Student: Which surface of the target does this antibody Fv cover?

Tutor: A helix and neighbouring loops on a HIT domain-containing protein from the Parcubacteria group. Every structure and outcome here is computed, not measured.

Student: The target sequence is: MSCIFCKIVKKEIPSDVVYEDEEILGFKDVNPEAPVHLLFVPKKHIEWTDKLSEKDLFFLAKLLSIAKKVAIEKNIFKACKFIFNVGNTGDILHIHLHLLGGWKEKIPRHNI

The starting Fv is: VH: QVQLQESGPGLVKPSETLSLTCTVSGFKGSYHFKHWVRQAPGKGLEWLGVILDPDIISYNTPFTSRLTISVDTSKNQFSLKLSSVTAADTAVYYCARATFDDDVHWGQGTLVTVSS VL: EIVLTQSPDFQSVTPKEKVTITCRASQSVSKYLHWYQQKPDQSPKLLIKHASTLESGIPSRFSGSGSGTDFTLTINSLEAEDAATYYCQQLEKFPFTFGQGTKLEIK

Computed backbone of the complex, before any changes:
């Protein structure tokens, strides 16, 4: 099965990009669950496995660093969520970090 | 083509701070593994640490109290400071950068001698 | 930390012969092991990444094998230019340690 996030990275599917460097892409979720709902992905197709090294995990910390920077820029950092769906909790195995925020008063207790 | 060049003083007095800068050219991007490695004369390679960005750093255990690695993304540079040096810190110092896929480039190395 | 022990420390070899260098890790590093070549007064040169993947531009006489704790670098039909010191490095767990090195000389 071809990966939809790999296609977005290759520009084969349009996306609303909010961050890009040589190794990471950030873009808007097309079905947002919050007033701000962004996805941050490594450009390389990486999946959560029990064999990821500390080097791999050290690299994946960049997703959190970038999401934090973007959350500050969008004035949502004071009330936001950083979520990874690991393994069979979602349909897309390509590692992606959800950034959810922008609620005015009440923060939802539900996960995506 | 990616190129790395170490720069800094080649002679440092004991008890002072060794300071080196690595300048990276020939690529775009700021999210690469940036390593420092050293090699004492006639000895093997010793990994000192890695920086990915200002908040994502790992140091080799013996150096945690003396070593600072930093990055200046606007200049495509990363730096090493080693405080309280002794003759045991005399070595060739290498910078290296690696992508996530371990596409690795090394600098030429620079000898730093710790001597009165 | 993970200790990498190479064997042998030193080997004098005849051109055209097969050379085998081993690297043993004190605990599993999966396939996260690199092999480097270093000639005098030069920076290290990556030969093999991830235990067995030959780096672009490296002659096919070099190969790597192994996983977990036991790894081998093989040079089939040694050339005079292969006289160097060889290092393994693991990237499974910080700190990213190197082996002590194996020096190859030509008889």
């Amino acid at each position: 099965m071809s990966c939809i996030f790999c296609k977005i990275v290759k520009k084969e599917i349009p996306s609303d990009v909010v961050y890009e460097d040589e190794e990471i892409l950030g873009f808007k979720d097309v079905n947002p669950e919050a007033p701000v709902h962004l996805l941050f992905v490594p450009k390389k197709h990486i999946e959560w496995t029990d064999k990821l090294s500390e080097k791999d995990l050290f690299f994946l910390a960049k997703l959190l660093s970038i999401a934090k920077k973007v959350a500050i820029e969008k004035n949502i950092f004071k009330a936001c969520k950083f979520i990874f769906n690991v393994g069979n909790t979602g349909d897309i195995l390509h590692i992606h970090l959800h950034l959810l925020g922008g609620w005015k008063e009440k923060i939802p207790r539900h996960n995506i | 083509q990616v190129q790395l060049q170490e720069s800094g003083p080649g002679l440092v007095k004991p008890s002072e701070t060794l300071s080196l800068t690595c300048t990276v050219s020939g690529f775009k991007g700021s999210y690469h593994f940036k390593h420092w490695v050293r090699q004492a004369p006639g000895k093997g390679l010793e990994w000192l640490g890695v920086i990915l960005d200002p908040d994502i750093i790992s140091y080799n255990t013996p150096f945690t109290s003396r070593l600072t690695i930093s990055v200046d993304t606007s200049k495509n540079q990363f730096s090493l400071k080693l405080s309280s040096v002794t003759a045991a810190d005399t070595a060739v110092y290498y910078c290296a950068r690696a992508t996530f896929d371990d596409d690795v480039h090394w600098g030429q190395g620079t000898l730093v001698t710790v001597s009165s | 930390e993970i200790v990498l022990t190479q064997s042998p420390d030193f080997q004098s070899v005849t051109p055209k012969e097969k050379v085998t260098i081993t690297c043993r890790a004190s605990q599993s590093v999966s396939k996260y092991l690199h092999w480097y070549q270093q000639k005098p007064d030069q920076s290290p040169k990556l030969l093999i990444k991830h235990a067995s993947t030959l780096e672009s531009g490296i002659p096919s006489r070099f190969s790597g094998s192994g996983s977990g704790t036991d790894f081998t670098l093989t040079i089939n039909s040694l050339e005079a230019e292969d006289a160097a010191t060889y290092y393994c490095q693991q990237l499974e767990k910080f700190p990213f340690t190197f082996g002590q090195g194996t020096k190859l000389e030509i008889k």

Tutor: Numbering runs sequentially along each chain. We call antibody residues heavy-chain or light-chain; all others are the target's.

Student: Heavy-chain Phe100, in CDR-H3, rests against Lys44, Ile46, Asp56 and Phe59, and its backbone hydrogen-bonds to Glu23 and Lys55. Any binding penalty from changing this phenylalanine to tyrosine?

Tutor: None; it's a predicted bonus, and this becomes the current lead. Those contacts remain, and an added hydrogen bond to Asp56, presumably from the hydroxyl, likely explains the gain.

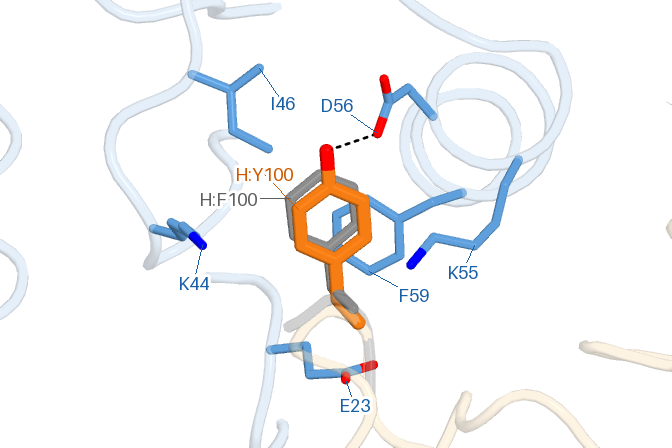
Heavy-chain phenylalanine 100 (gray) to tyrosine (orange), with target residues including Lys44, Asp56 and Phe59 in blue. Here and below, any dashes link polar atoms that lie close in one sampled model; the text goes by what most predictions agree on, which may be fewer bonds.

Student: In CDR-H1, heavy-chain Tyr31 touches Lys62 and hydrogen-bonds to Lys69. How does binding shift with heavy-chain tyrosine 31 to phenylalanine plus heavy-chain tyrosine 100 to leucine?

Tutor: Downward, in the prediction. The phenylalanine only grazes Glu23, while the leucine loses the bonds to Asp56 and Glu23. Either replacement could contribute.

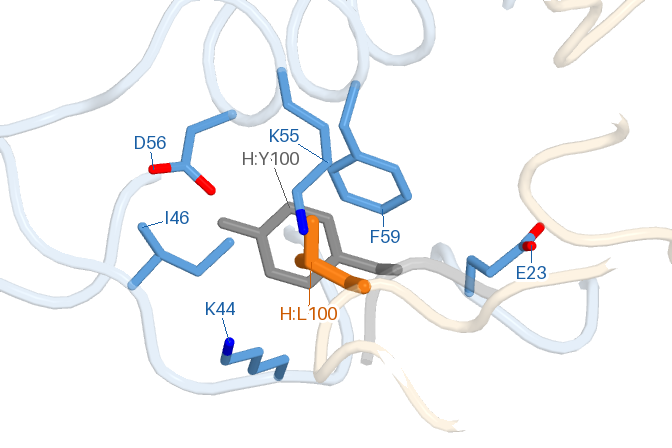
Heavy-chain tyrosine 100 to leucine, beside Glu23, Asp56 and Phe59.

Student: Heavy-chain Arg97 has no steady target contact; light-chain Phe96, in CDR-L3, touches Lys55. Does heavy-chain arginine 97 to lysine with light-chain phenylalanine 96 to tyrosine raise, lower or preserve binding?

Tutor: It sharply lowers predicted binding. No reliable bound arrangement emerges, so neither replacement can be singled out.

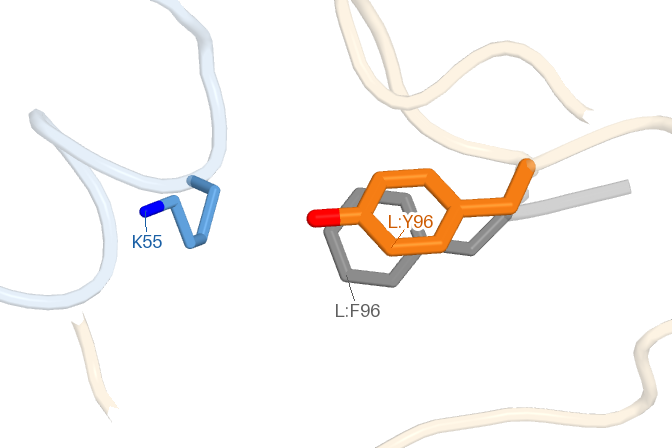
Light-chain phenylalanine 96 to tyrosine, beside Lys55.

Student: Light-chain Phe94 lies against Glu54 and Phe58, its backbone bonding to Glu54. Does changing this phenylalanine to isoleucine reduce affinity?

Tutor: No, predicted affinity stays about level, and the current lead stands. Isoleucine keeps the backbone bond and the hydrophobic contact with Phe58, which may suffice, although packing against Glu54 and the bond from heavy-chain His32 to Glu22 disappear.

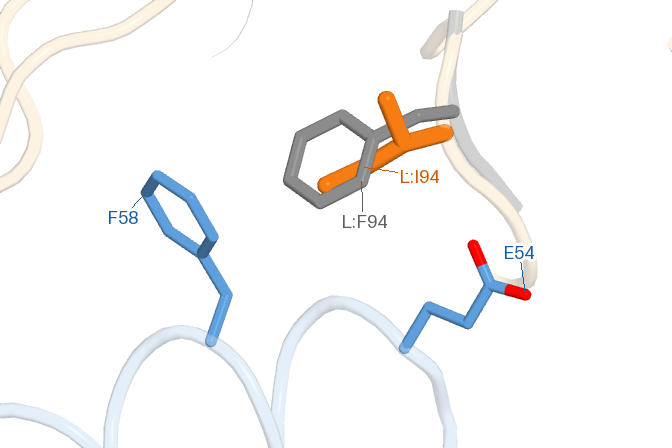
Light-chain phenylalanine 94 to isoleucine, beside Glu54 and Phe58.

Student: Any penalty from light-chain phenylalanine 94 to tyrosine instead?

Tutor: Yes, a large predicted penalty. The antibody's placement becomes uncertain, so I can only guess that the hydroxyl fits poorly near Phe58.

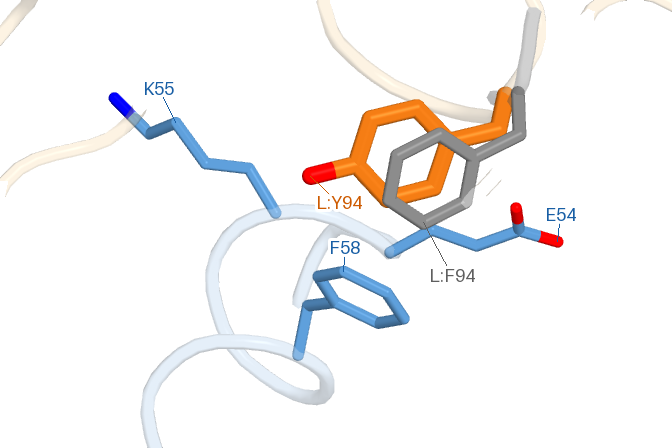
Light-chain phenylalanine 94 to tyrosine, beside Glu54, Lys55 and Phe58.

Student: Back at the ring bonded to Asp56, how does binding shift with heavy-chain tyrosine 100 to isoleucine?

Tutor: Modelled binding shifts downward. Only the contacts with Lys44 and Phe59 survive, and all this residue's hydrogen bonds to the target vanish. A short, branched side chain probably fills the site poorly.

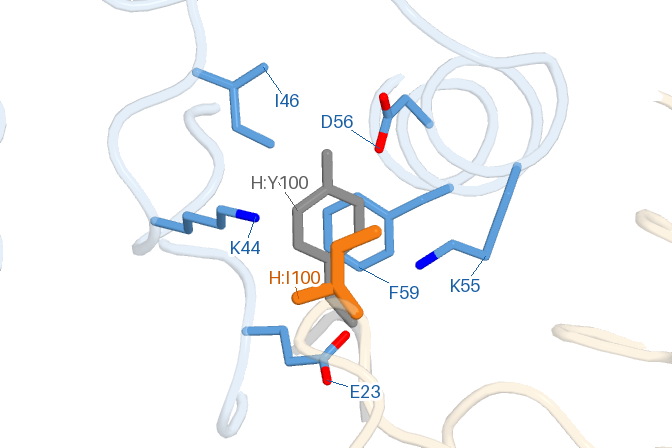
Heavy-chain tyrosine 100 to isoleucine, beside Lys44, Asp56 and Phe59.

Student: Does heavy-chain tyrosine 100 to leucine alone raise, lower or preserve binding?

Tutor: It lowers computed binding. Leucine keeps both backbone bonds and touches Phe59, but loses Lys44, Ile46 and Asp56, suggesting that the ring's reach matters.

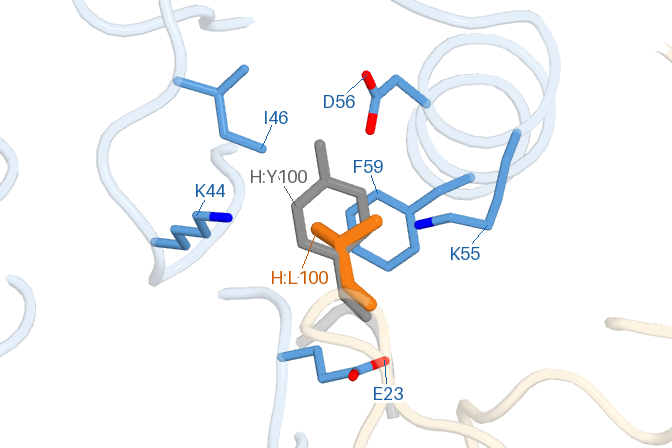
Heavy-chain tyrosine 100 to leucine, beside Lys44, Ile46 and Asp56.

Student: In CDR-H2, heavy-chain Ile57 just brushes Phe58. Does changing this isoleucine to glutamine reduce affinity?

Tutor: Yes, it reduces predicted affinity. Glutamine brushes Phe58 too, so the contacts don't explain why.

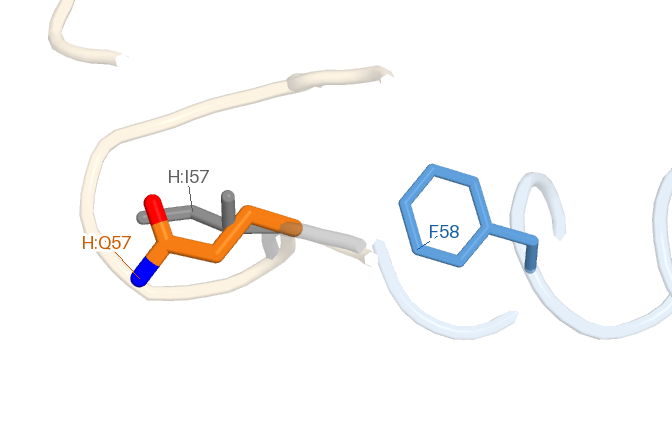
Heavy-chain isoleucine 57 to glutamine, beside Phe58.

Student: Heavy-chain Gly29 makes no lasting contact; light-chain Glu92 touches Ser53 and bonds backbone to backbone with Glu54. Any penalty from heavy-chain glycine 29 to serine plus light-chain glutamate 92 to tyrosine?

Tutor: None; it's a predicted bonus, and both join the current lead. Their own contacts are unchanged, but heavy-chain Tyr100 now presses against Lys55, and light-chain Tyr32 against Asp56. Removing a negative charge near Glu54 might help, though neither replacement can take sole credit.

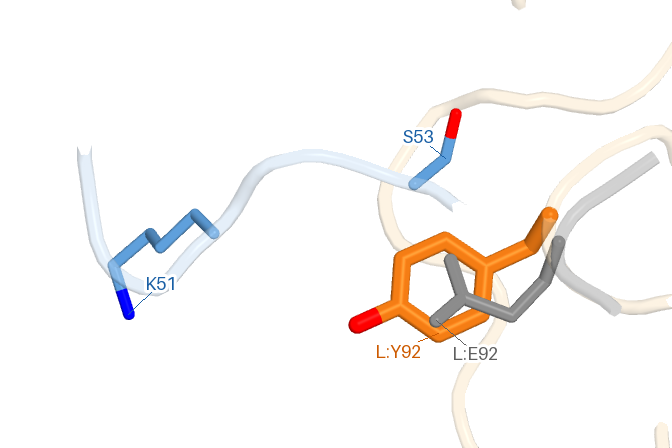
Light-chain glutamate 92 to tyrosine, beside Lys51 and Ser53.

Student: Heavy-chain Tyr31 now leans on Asp21. How does binding shift with heavy-chain tyrosine 31 to glycine?

Tutor: Upward, in the prediction, making this variant the current lead. The glycine's backbone hydrogen-bonds to Lys62, perhaps because a smaller, more flexible residue lets the loop settle differently. The gain comes despite losing a hydrogen bond from heavy-chain Asp53 to Ser65 and a salt bridge from heavy-chain Asp55 to Lys68.

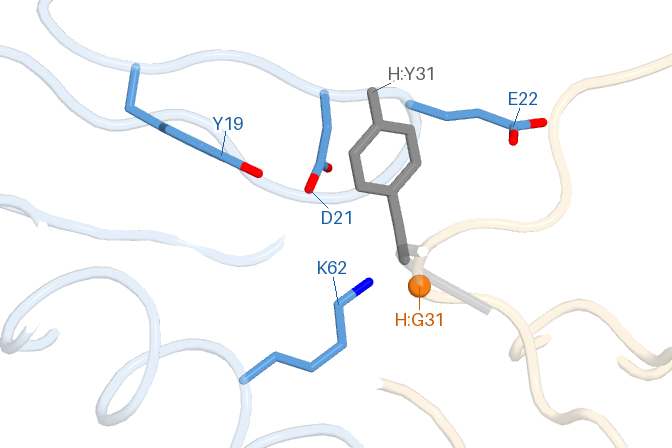
Heavy-chain tyrosine 31 to glycine, beside Tyr19, Asp21 and Lys62.

Student: Heavy-chain Thr99 skims Glu23, and heavy-chain Asp101 forms a salt bridge with Lys44. Does heavy-chain threonine 99 to asparagine with heavy-chain aspartate 101 to arginine raise, lower or preserve binding?

Tutor: It greatly lowers expected binding, leaving no trustworthy structure. Arginine would plausibly repel Lys44, but the asparagine may also contribute.

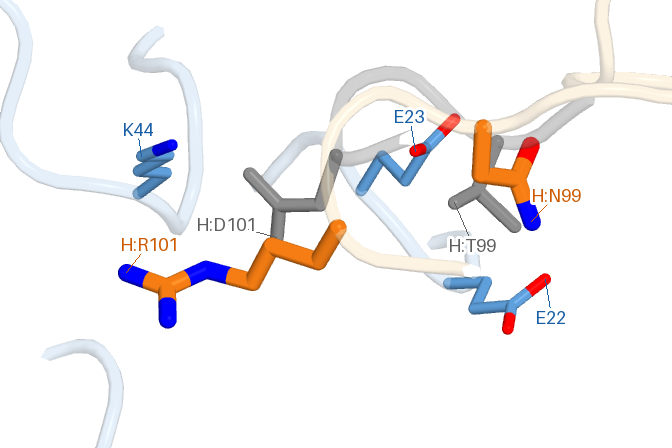
Heavy-chain threonine 99 to asparagine and aspartate 101 to arginine, overlaid on the earlier design's pose beside Glu22, Glu23 and Lys44.

Student: Heavy-chain Phe33 contacts Lys55, Phe58 and Phe59; heavy-chain Ile56 contacts Phe58, Ala61 and Lys62. Does changing both to glutamate reduce affinity?

Tutor: Yes, predicted affinity falls steeply. Heavy-chain Glu33 forms a salt bridge with Lys55, while heavy-chain Glu56 touches Phe58 and bonds to Ser65. However, much of the packing goes, along with backbone bonds to Lys55 and Lys62 elsewhere. Charges probably suit this hydrophobic patch poorly.

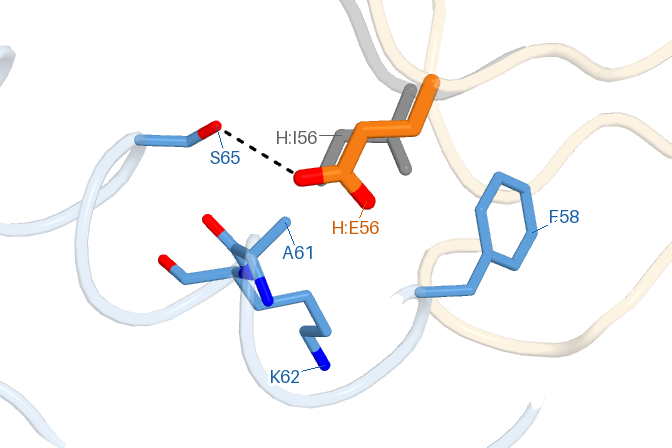
Heavy-chain isoleucine 56 to glutamate, beside Phe58, Ala61, Lys62 and Ser65.

Student: Light-chain Tyr92 touches Ser53 and shares a backbone bond with Glu54. Any penalty from light-chain tyrosine 92 to leucine?

Tutor: Yes, a large computed penalty. Both contacts persist, offering no local explanation. Elsewhere, heavy-chain Gly31 loses its Lys62 bond, and light-chain Tyr32 trades packing against Asp56 for a bond to the Lys51 backbone.

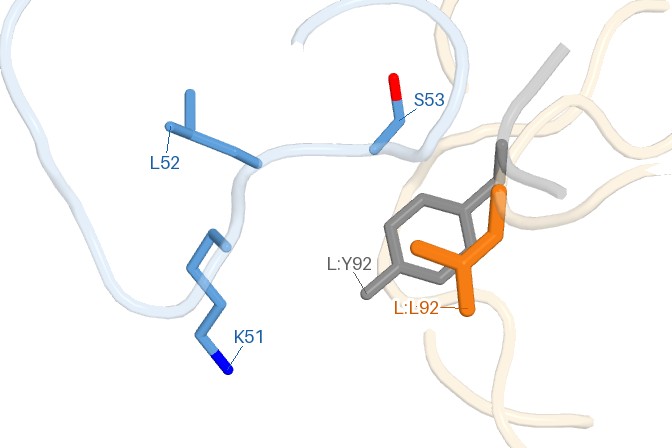
Light-chain tyrosine 92 to leucine, beside Lys51, Leu52 and Ser53.

Student: Heavy-chain Tyr100 still spans Lys44, Ile46, Lys55, Asp56 and Phe59. How does binding shift on changing this tyrosine to proline?

Tutor: Far downward, in the prediction. Proline touches Glu23 and Phe59 and keeps the Lys55 backbone bond, but lacks the aromatic ring and backbone NH, probably explaining the lost packing and Glu23 bond. The CDR-H1 contacts also rearrange.

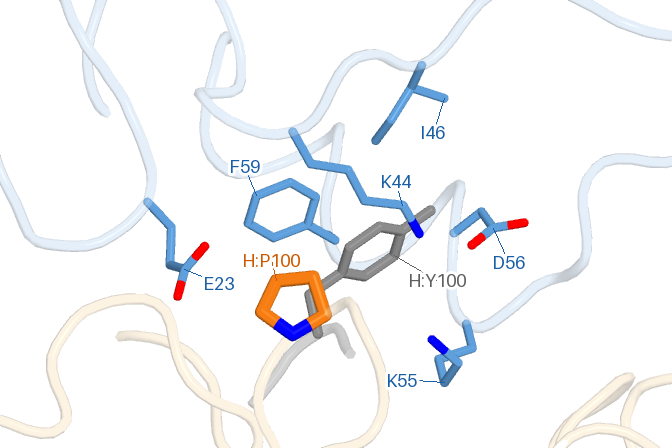
Heavy-chain tyrosine 100 to proline, beside Glu23, Lys55 and Phe59.

Student: In CDR-L1, light-chain Tyr32 sits against Ser53 and Asp56, hydrogen-bonding to the latter. Does light-chain tyrosine 32 to asparagine raise, lower or preserve binding?

Tutor: It roughly preserves predicted binding, and the current lead stays. Asparagine scarcely reaches Ser53, so this tyrosine's contacts appear dispensable.

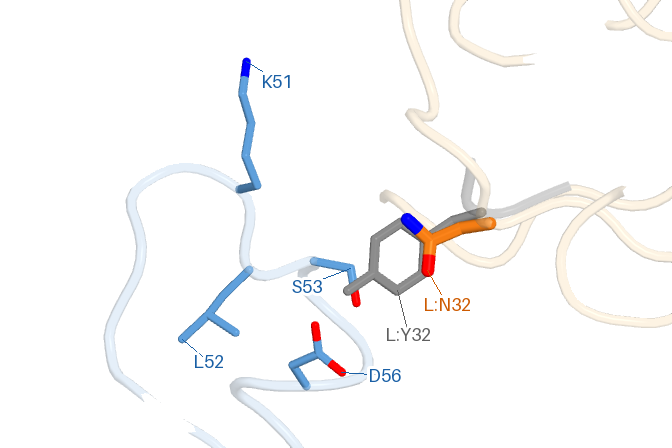
Light-chain tyrosine 32 to asparagine, beside Ser53 and Asp56.

Student: Which variant ranks highest overall?

Tutor: The one combining heavy-chain Ser29, Gly31 and Tyr100 with light-chain Tyr92. Its predicted binding is far better than the starting design's, with moderate confidence in the interface. Its sequence is: VH: QVQLQESGPGLVKPSETLSLTCTVSGFKSSGHFKHWVRQAPGKGLEWLGVILDPDIISYNTPFTSRLTISVDTSKNQFSLKLSSVTAADTAVYYCARATYDDDVHWGQGTLVTVSS VL: EIVLTQSPDFQSVTPKEKVTITCRASQSVSKYLHWYQQKPDQSPKLLIKHASTLESGIPSRFSGSGSGTDFTLTINSLEAEDAATYYCQQLYKFPFTFGQGTKLEIK

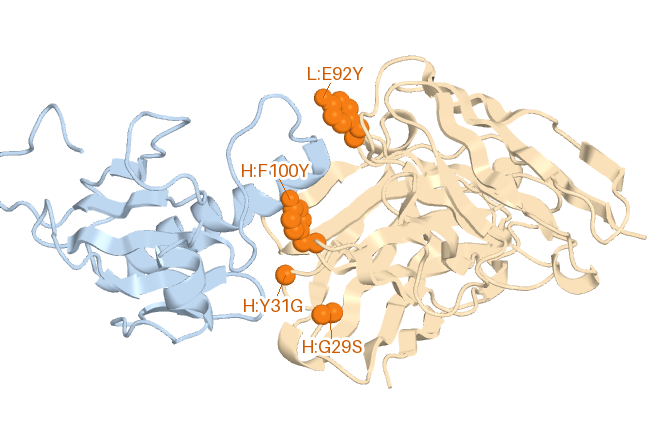
The final complex, with the target pale blue, the antibody pale orange and side chains differing from the start as orange spheres.

Student: What does this target want from a binder?

Tutor: The predictions favor tyrosine at heavy-chain position 100, packing broadly and bonding to Asp56, and hydrophobic cover for Phe58 from heavy-chain Phe33, heavy-chain Ile56 and phenylalanine or isoleucine at light-chain position 94. Around these, they favor heavy-chain Gly31 and Ile57 and light-chain Tyr92, with heavy-chain Asp101 and Asp102 pairing with the target's Lys44 and Lys55.

They disfavor leucine, isoleucine or proline at heavy-chain position 100, tyrosine at light-chain position 94 and leucine at light-chain position 92. Paired replacements also suggest, less firmly, avoiding acidic side chains over Phe58 and positive charge beside Lys44.